The target was an FlgD Ig-like domain-containing protein from the FCB group of bacteria.

Target sequence: MQLKQNYPNPFNPATTIPFALSADLFANGHRPVVSLKIYNVLAQLVATPILQGSGEQVDNLQLSCSSATECSFSAYWDGNVRSTGQQAASGVYIYQLVVDGRRFTKKMIIMK

Starting nanobody, numbered sequentially along the chain: EVQLVESGGGLVQAGGSLRLSCVASGINTDLDFAAWYRQPPGNERDWVATIFEDDAYYADSVKGRFTVSRDNAKNTLYLQMNSLEPEDTATYYCWDLAEEIWGQGTLVTVSS

Structure prediction before any mutation:
């Protein structure tokens, strides 16, 4: 499984966060539970992006895959801070993918 | 089971220096995404500094005086505090954002 670099990066105001899960995670009817959270450098939660296709927030979301090798997913963040509805300020942001308790992080840059 | 233990606090005169340590114990605690917070007496916790991979970020009130660093071989996060002021008096906590846990805190008292 792999958390990928967001694109565009830097971005304004929106970005896509791709990730891939190996088919092994879906073996024996298992449906992995995923969360994707965006933090500012103060370690404050800024947003939970949505899964492209379904529009569901990637927050303890069970995923399905019919591919034999690997399933690709994309999350979308419109650049809005969840608590205020306002656009996030320029700066460095950190996104964390959690898949069945395993954690992956990368950084991204908003440049207005 | 991750635990964070802060140490190095104490009484120091204004203008002095202290180095705080935060030792992480448990499985795979790299402290790659970690922060220092402080709680002045009778106030809320304030963000002090964050480290993510090789990058460091600081609150404006401590920029130029404090330096955060990490020694992954020792699973230890450091905060070097120079030119201390009475306003720096607080209990200092480390935070591991990936596990969302706090240490117990170490008290720093800066006398005038």
């Amino acid at each position: 499984m792999q958390l990928k670099q967001n694109y565009p990066n830097p971005f304004n105001p929106a970005t896509t966060i791709p990730f891939a899960l190996s088919a092994d995670l879906f073996a024996n009817g298992h449906r992995p539970v995923v969360s994707l959270k965006i933090y500012n450098v103060l370690a404050q939660l800024v947003a939970t992006p949505i899964l492209q296709g379904s529009g569901e927030q990637v927050d303890n979301l069970q995923l399905s895959c019919s591919s034999a090798t690997e399933c690709s997913f994309s999350a979308y963040w419109d650049g809005n801070v969840r608590s205020t509805g306002q656009q996030a300020a320029s700066g460095v942001y950190i996104y964390q993918l959690v898949v069945d308790g395993r954690r992956f992080t990368k950084k991204m840059i908003i440049m207005k | 089971e991750v635990q964070l233990v802060e140490s190095g606090g104490g009484l120091v005169q204004a203008g002095g220096s202290l180095r705080l340590s935060c030792v992480a114990s448990g499985i795979n605690t790299d402290l790659d995404f970690a922060a220092w917070y402080r709680q002045p007496p009778g106030n809320e916790r304030d963000w002090v500094a964050t480290i993510f991979e090789d990058d460091a970020y600081y609150a404006d009130s401590v920029k130029g005086r404090f330096t955060v660093s990490r020694d992954n071989a020792k699973n230890t996060l450091y905060l070097q505090m120079n030119s201390l002021e009475p306003e720096d008096t607080a209990t200092y906590y480390c935070w591991d954002l990936a596990e969302e846990i706090w240490g117990q805190g170490t008290l720093v008292t800066v006398s005038s």

Every structure and every effect on binding described here was computed from a model's prediction of the interface, and none was measured.

The first trial made two mutations in the nanobody, Asp55 to Met in CDR2 and Glu100 to Gly in CDR3, and the result was a poorer predicted binder than the starting design. Asp55 had formed a salt bridge with the target's Lys107, and Glu100 a hydrogen bond with the target's Tyr39. Neither an uncharged methionine nor a glycine could offer the same chemistry. However, the variant could not be placed on the target with confidence, and the two mutations could not be judged separately. The starting design remained the parent sequence.

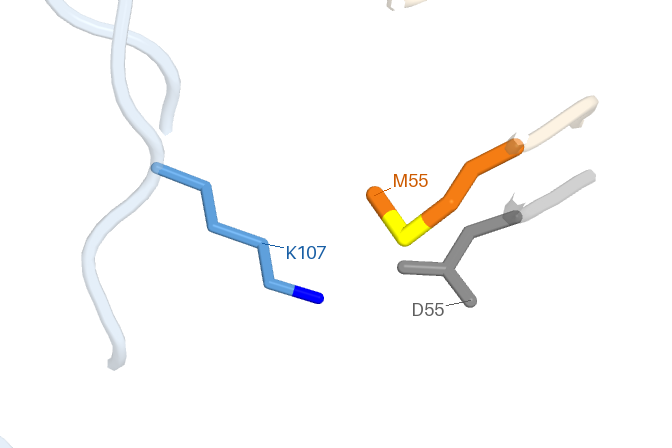
Binder Asp55 to Met beside target Lys107, with the old side chain in gray, the new one in orange and the target in blue. Each close-up shows one of several predicted models, with close polar atoms joined by dashes; the description keeps to bonds found in a majority of the models.

Next, Phe52 to Leu in CDR2 sent computed binding down. The phenylalanine ring had rested on a patch of target strands made up of Ile94, Thr105, Lys106 and Lys107. Leucine is also hydrophobic, but it is smaller and has no flat face, so it may have covered less of that surface. No reliable binding pose emerged to confirm this.

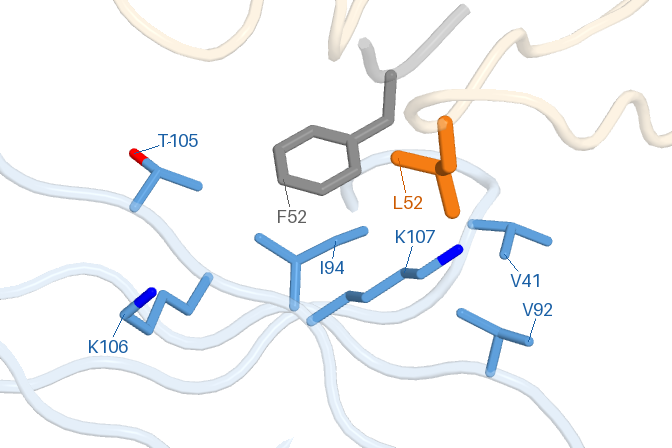
Binder Phe52 to Leu, shown with target Val41, Val92, Ile94, Thr105, Lys106 and Lys107.

Thr50 to Tyr, also in CDR2, ranked far worse than the parent sequence. Threonine had done two jobs at a target loop, lying against Val41 and hydrogen bonding to that residue's backbone. Tyrosine has a hydroxyl too, but carries it at the far end of a large ring. The variant's pose was uncertain, though a likely explanation is that the ring crowded the loop and put the hydroxyl out of position.

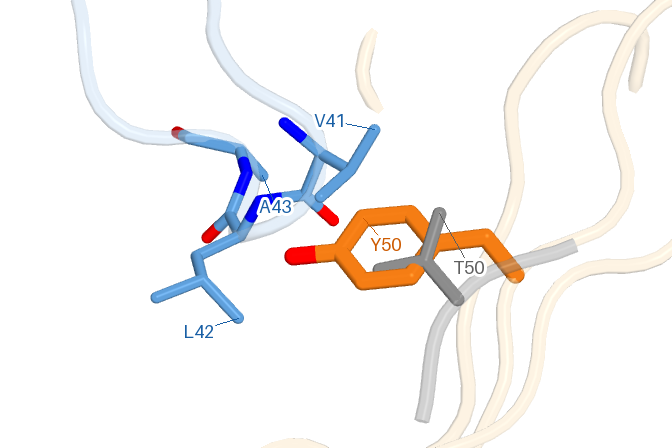
Binder Thr50 to Tyr next to target Val41, Leu42 and Ala43.

In CDR3, Ala98 to Gly left computed binding about the same. Alanine had made a backbone hydrogen bond to the target's Arg103, whereas glycine only grazed that arginine and the target's Gln96. Meanwhile, the binder's Glu99 gained a packing contact with Arg103, which may have offset the loss. The alanine methyl group seemed to contribute little, and the parent sequence stayed as it was.

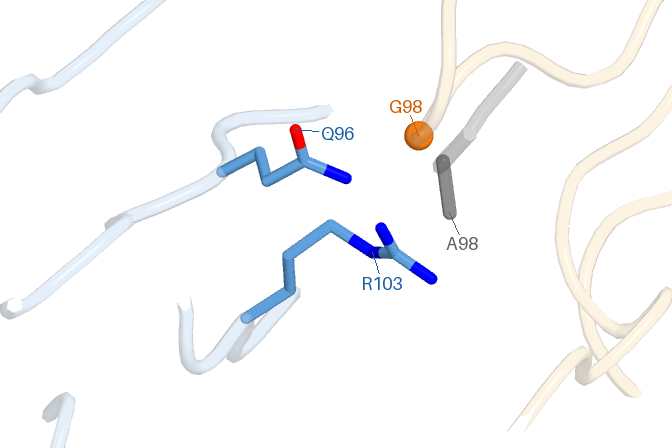
Binder Ala98 to Gly near target Gln96 and Arg103.

The following trial made Asp55 to Ser on its own, a mutation expected to reduce affinity. Serine is polar, but it is shorter than aspartate and uncharged, so it could not reproduce the salt bridge to the target's Lys107. Its actual contacts could not be modelled with confidence. Still, this result isolated position 55 and suggested that a negative charge opposite the lysine mattered more than polarity alone.

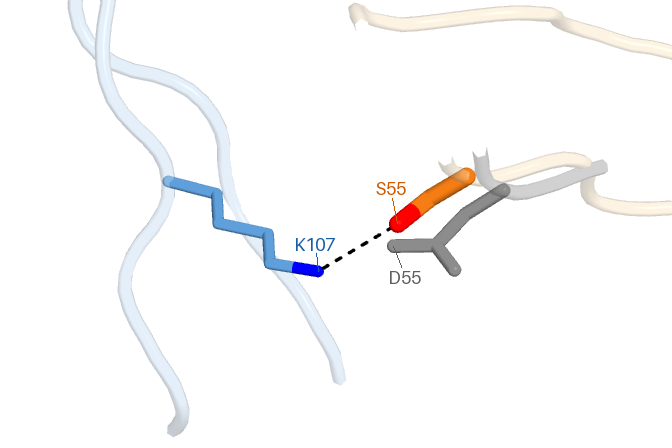
Binder Asp55 to Ser, with target Lys107.

Combining Phe52 to Tyr with Glu100 to Asn gave a poorer predicted binder. The first mutation added a hydroxyl to the ring that had covered the target's Ile94 and the stretch from Thr105 to Lys107. The second shortened and neutralized the side chain that had hydrogen bonded to the target's Tyr39. An awkwardly buried hydroxyl or a lost polar contact could have been responsible, but with two changes and no dependable pose, the cause stayed open.

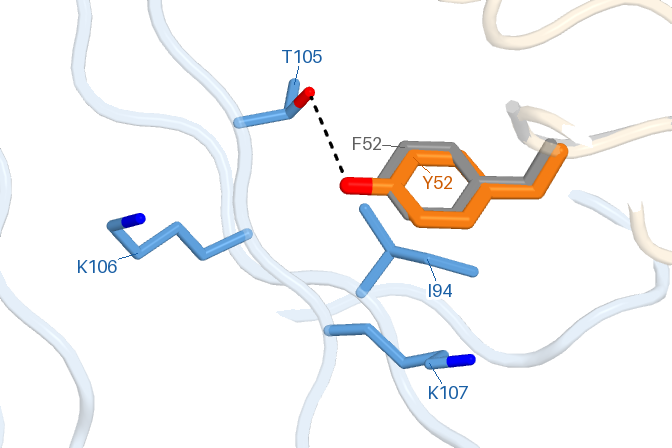
Binder Phe52 to Tyr beside target Ile94, Thr105, Lys106 and Lys107.

Combining Glu53 to Tyr in CDR2 with Ala98 to Asn in CDR3 gave a better predicted binder. Glu53 had made no consistent contact with the target, and the tyrosine only brushed the target's Thr105. At position 98, the backbone hydrogen bond to the target's Arg103 gave way to a different arrangement, in which asparagine hydrogen bonded to the target's Gln96 and leaned against Arg103. Asparagine and glutamine make natural partners, since each amide can both donate and accept hydrogen bonds.

Elsewhere, the binder's Glu100 lost its hydrogen bond to the target's Tyr39, and the design improved nonetheless. The asparagine's new contacts were the more conspicuous, but neither mutation was tried alone, so the credit belonged to the pair. Both were carried into the new parent sequence.

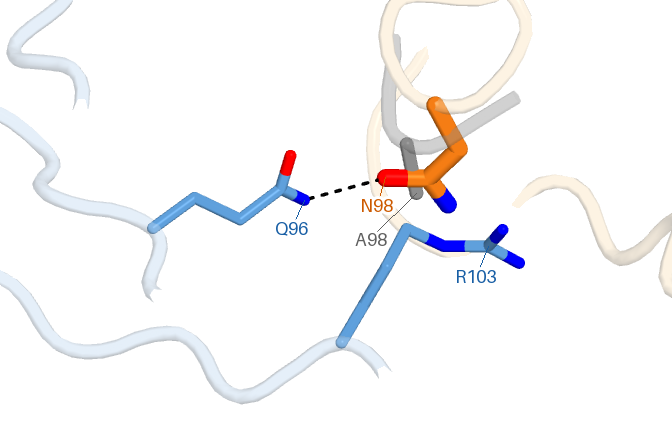
Binder Ala98 to Asn, shown with target Gln96 and Arg103.

On that background, Phe33 to Tyr in CDR1 made computed binding fall sharply. The phenylalanine had nestled against the target's Tyr39 and Ile94, a good setting for a nonpolar ring. Tyrosine adds only a hydroxyl, but burying one is costly if it lacks room or a hydrogen bond partner. That was a plausible reading here, although the prediction did not settle on a trustworthy complex.

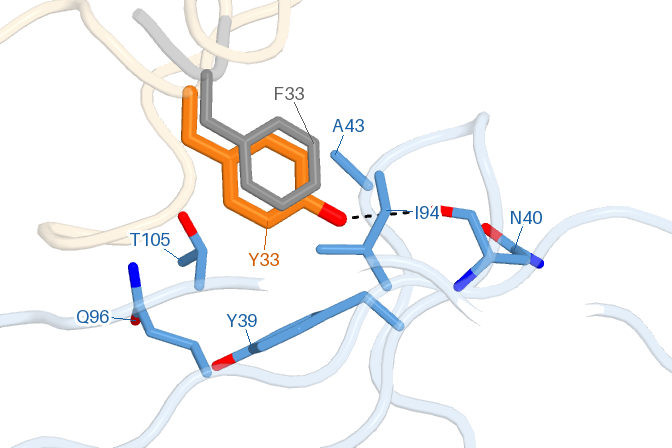
Binder Phe33 to Tyr among target Tyr39, Asn40, Ala43, Ile94, Gln96 and Thr105.

Leu97 to Phe in CDR3 was expected to reduce affinity greatly. In the parent sequence, leucine sat against the target's Tyr39 on a strand and Ala43 in the adjoining loop. Phenylalanine kept the hydrophobic character while adding bulk and rigidity. Where it would sit could not be predicted reliably, but the outcome suggested that this corner had too little room for an aromatic ring.

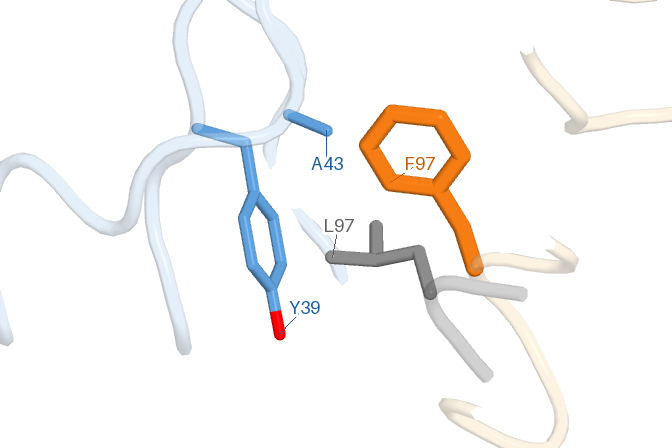
Binder Leu97 to Phe next to target Tyr39 and Ala43.

With Asn28 to Thr in CDR1, the design ranked about level with the parent sequence. Neither residue made a lasting contact with the target, so exchanging one small polar side chain for another probably changed little at the interface. The mutation was not kept.

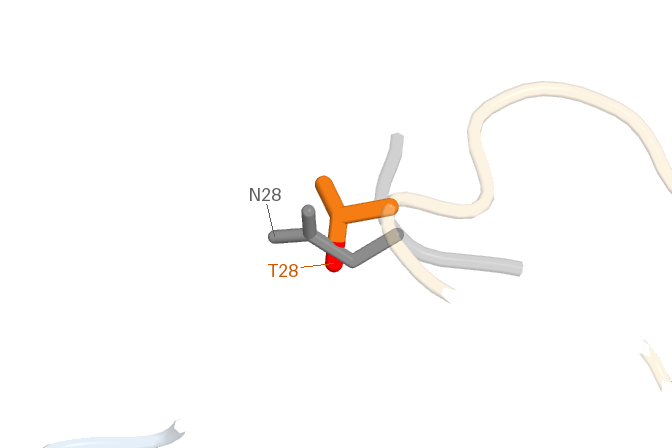
Binder Asn28 to Thr, with no target residue near enough to be drawn.

Glu100 to Val in CDR3 ranked worse. By this point the glutamate made only glancing contact with the target's Lys37 and Tyr39, and valine had no steady contact at all. A new hydrogen bond appeared between the binder's Asn28 and the backbone of the target's Gly101, but it did not rescue the design. A long, acidic side chain may have been useful near Lys37 even without close contact, because opposite charges attract over a distance.

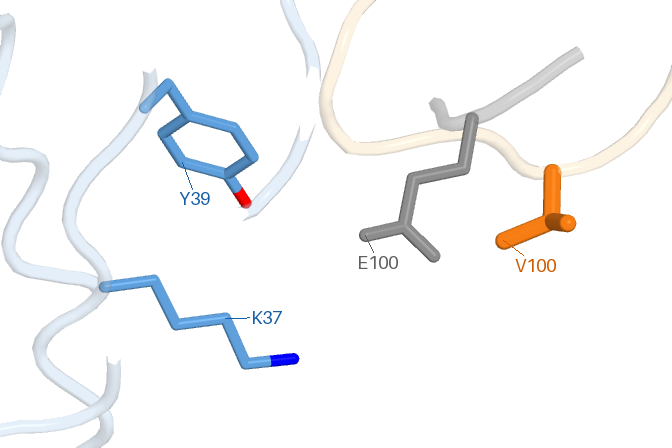
Binder Glu100 to Val, with target Lys37 and Tyr39.

Back in CDR2, Phe52 to Ile lowered computed binding. In the parent sequence the ring spanned the target's Ile94, Thr105 and Lys107, while isoleucine reached only Ile94. This agreed with the earlier leucine result. Hydrophobicity alone was apparently not enough at position 52, where the side chain needed the breadth to lie across neighboring strands.

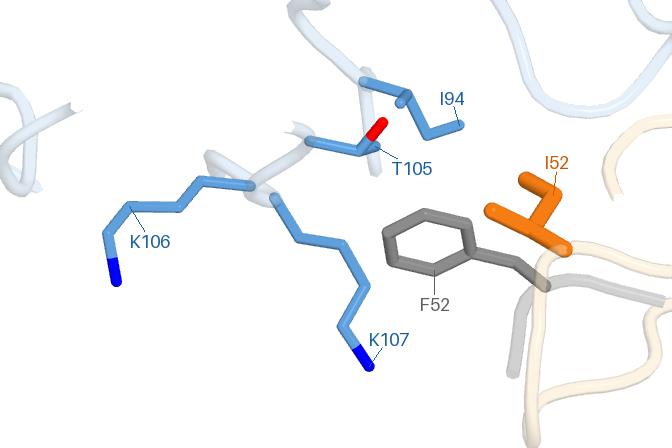
Binder Phe52 to Ile near target Ile94, Thr105, Lys106 and Lys107.

Ala35 to Asn, at the end of CDR1, produced a poorer predicted binder. Alanine had only just reached the target's Ala43, and asparagine formed a hydrogen bond to the backbone of the target's Val41. At the same time, though, the binder's Leu97 lost its contact with Ala43. The larger polar side chain may have disturbed the fit around this loop, costing more than the new hydrogen bond returned.

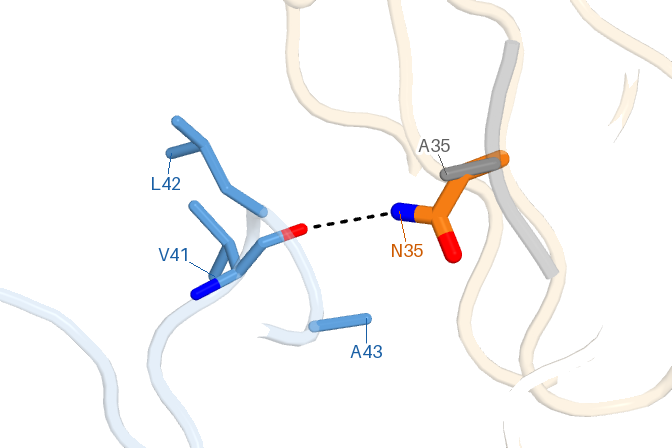
Binder Ala35 to Asn beside target Val41, Leu42 and Ala43.

Leu97 to Ile in CDR3 ranked better and was adopted into the parent sequence. Leucine had touched both Tyr39 and Ala43 on the target, while isoleucine kept only Tyr39, so the contacts did not explain the gain. The two side chains are the same size, but isoleucine branches closer to the backbone. That shape may have suited the available space, or favored a useful conformation of CDR3.

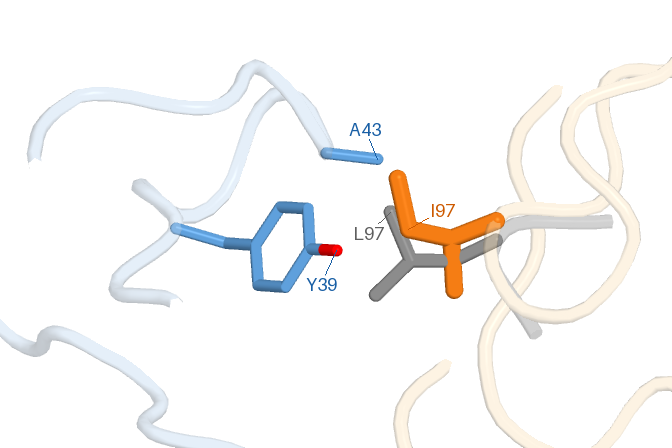
Binder Leu97 to Ile, shown with target Tyr39 and Ala43.

At the same position, Ile97 to Val raised computed binding by a wide margin. Valine held on to the target's Tyr39 and regained the contact with Ala43, despite being a carbon smaller than isoleucine. Leucine had touched the same residues, so the advantage probably lay in how comfortably the side chain fitted. Together with the phenylalanine result, this pointed to a tight site where a compact residue, branched at its beta carbon, let the surfaces settle together. Val97 was carried forward.

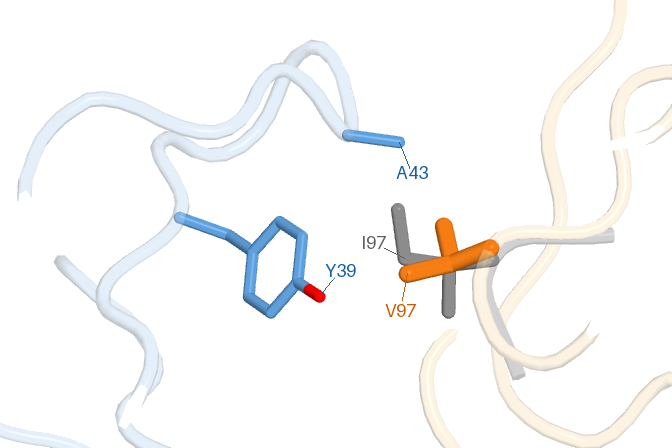
Binder Ile97 to Val next to target Tyr39 and Ala43.

Trp95 to Val, at the base of CDR3, was expected to reduce affinity. Tryptophan had hydrogen bonded to the backbone of the target's Ala43, whereas valine made no persistent contact with the target. Valine has neither the reach of the indole ring nor its NH donor, and the loss of either could have accounted for the drop. The parent sequence kept Trp95.

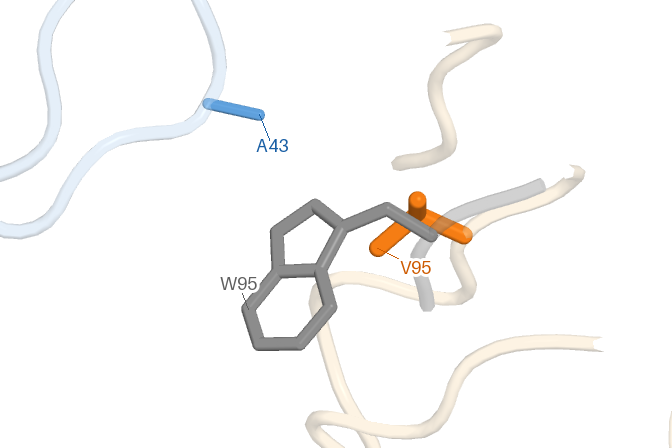
Binder Trp95 to Val, with target Ala43.

Phe52 to Trp in CDR2 was expected to enhance affinity. Tryptophan preserved the ring's contacts with the target's Ile94, Thr105 and Lys107, extended them to Lys106 and added a hydrogen bond to Thr105. The binder's neighboring Tyr53 also came to rest against Thr105. The indole seemed well matched to this partly polar patch, offering a broad face to the nonpolar parts of the side chains along with a hydrogen bond donor. The mutation was kept.

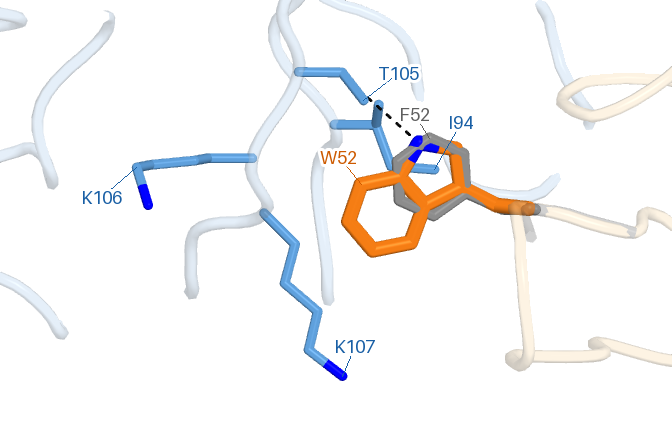
Binder Phe52 to Trp beside target Ile94, Thr105, Lys106 and Lys107.

That variant was the best design overall and ranked far better than the starting nanobody, with a confidently predicted interface. It differed from the start by Phe52 to Trp, Glu53 to Tyr, Leu97 to Val and Ala98 to Asn.

Final sequence: EVQLVESGGGLVQAGGSLRLSCVASGINTDLDFAAWYRQPPGNERDWVATIWYDDAYYADSVKGRFTVSRDNAKNTLYLQMNSLEPEDTATYYCWDVNEEIWGQGTLVTVSS

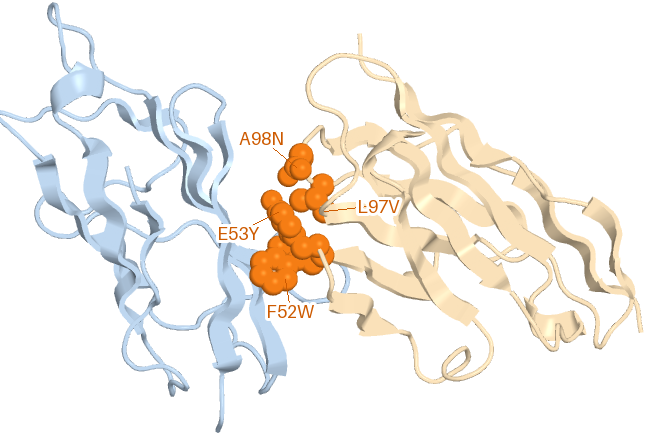
The whole final complex, with the target in pale blue, the binder in pale orange and the side chains that differ from the start as orange spheres.

Against this target, the predictions favored a closely fitted hydrophobic center. On the binder, that meant a broad aromatic at position 52, best of all tryptophan, lying over the target's Ile94 and Thr105 to Lys107. It also meant phenylalanine at position 33 against the target's Tyr39, Ala43 and Ile94, and a compact valine at position 97 against Tyr39 and Ala43. The target loop from Val41 to Ala43 was held through hydrogen bonds to its backbone from the binder's Thr50, Tyr37 and Trp95, with the binder's Trp47 and Tyr57 lying alongside. Of these, only Thr50 and Trp95 were tested by mutation, and both outranked their replacements.

Around that center, the predictions favored acidic side chains facing the target's basic ones. In the final model, the binder's Asp55 paired with the target's Lys107 and its Glu100 with the target's Lys37, while its untested Asp30 and Asp32 formed salt bridges with the target's Arg103. Asparagine at binder position 98, opposite the target's Gln96, was favored in combination with tyrosine at 53.

The binder changes to avoid, as far as the predictions went, were large rings at positions 50 and 97, an added hydroxyl at 33, asparagine in place of the small Ala35, smaller aliphatic side chains at 52 and 95, and removal of the negative charge at 55 or 100.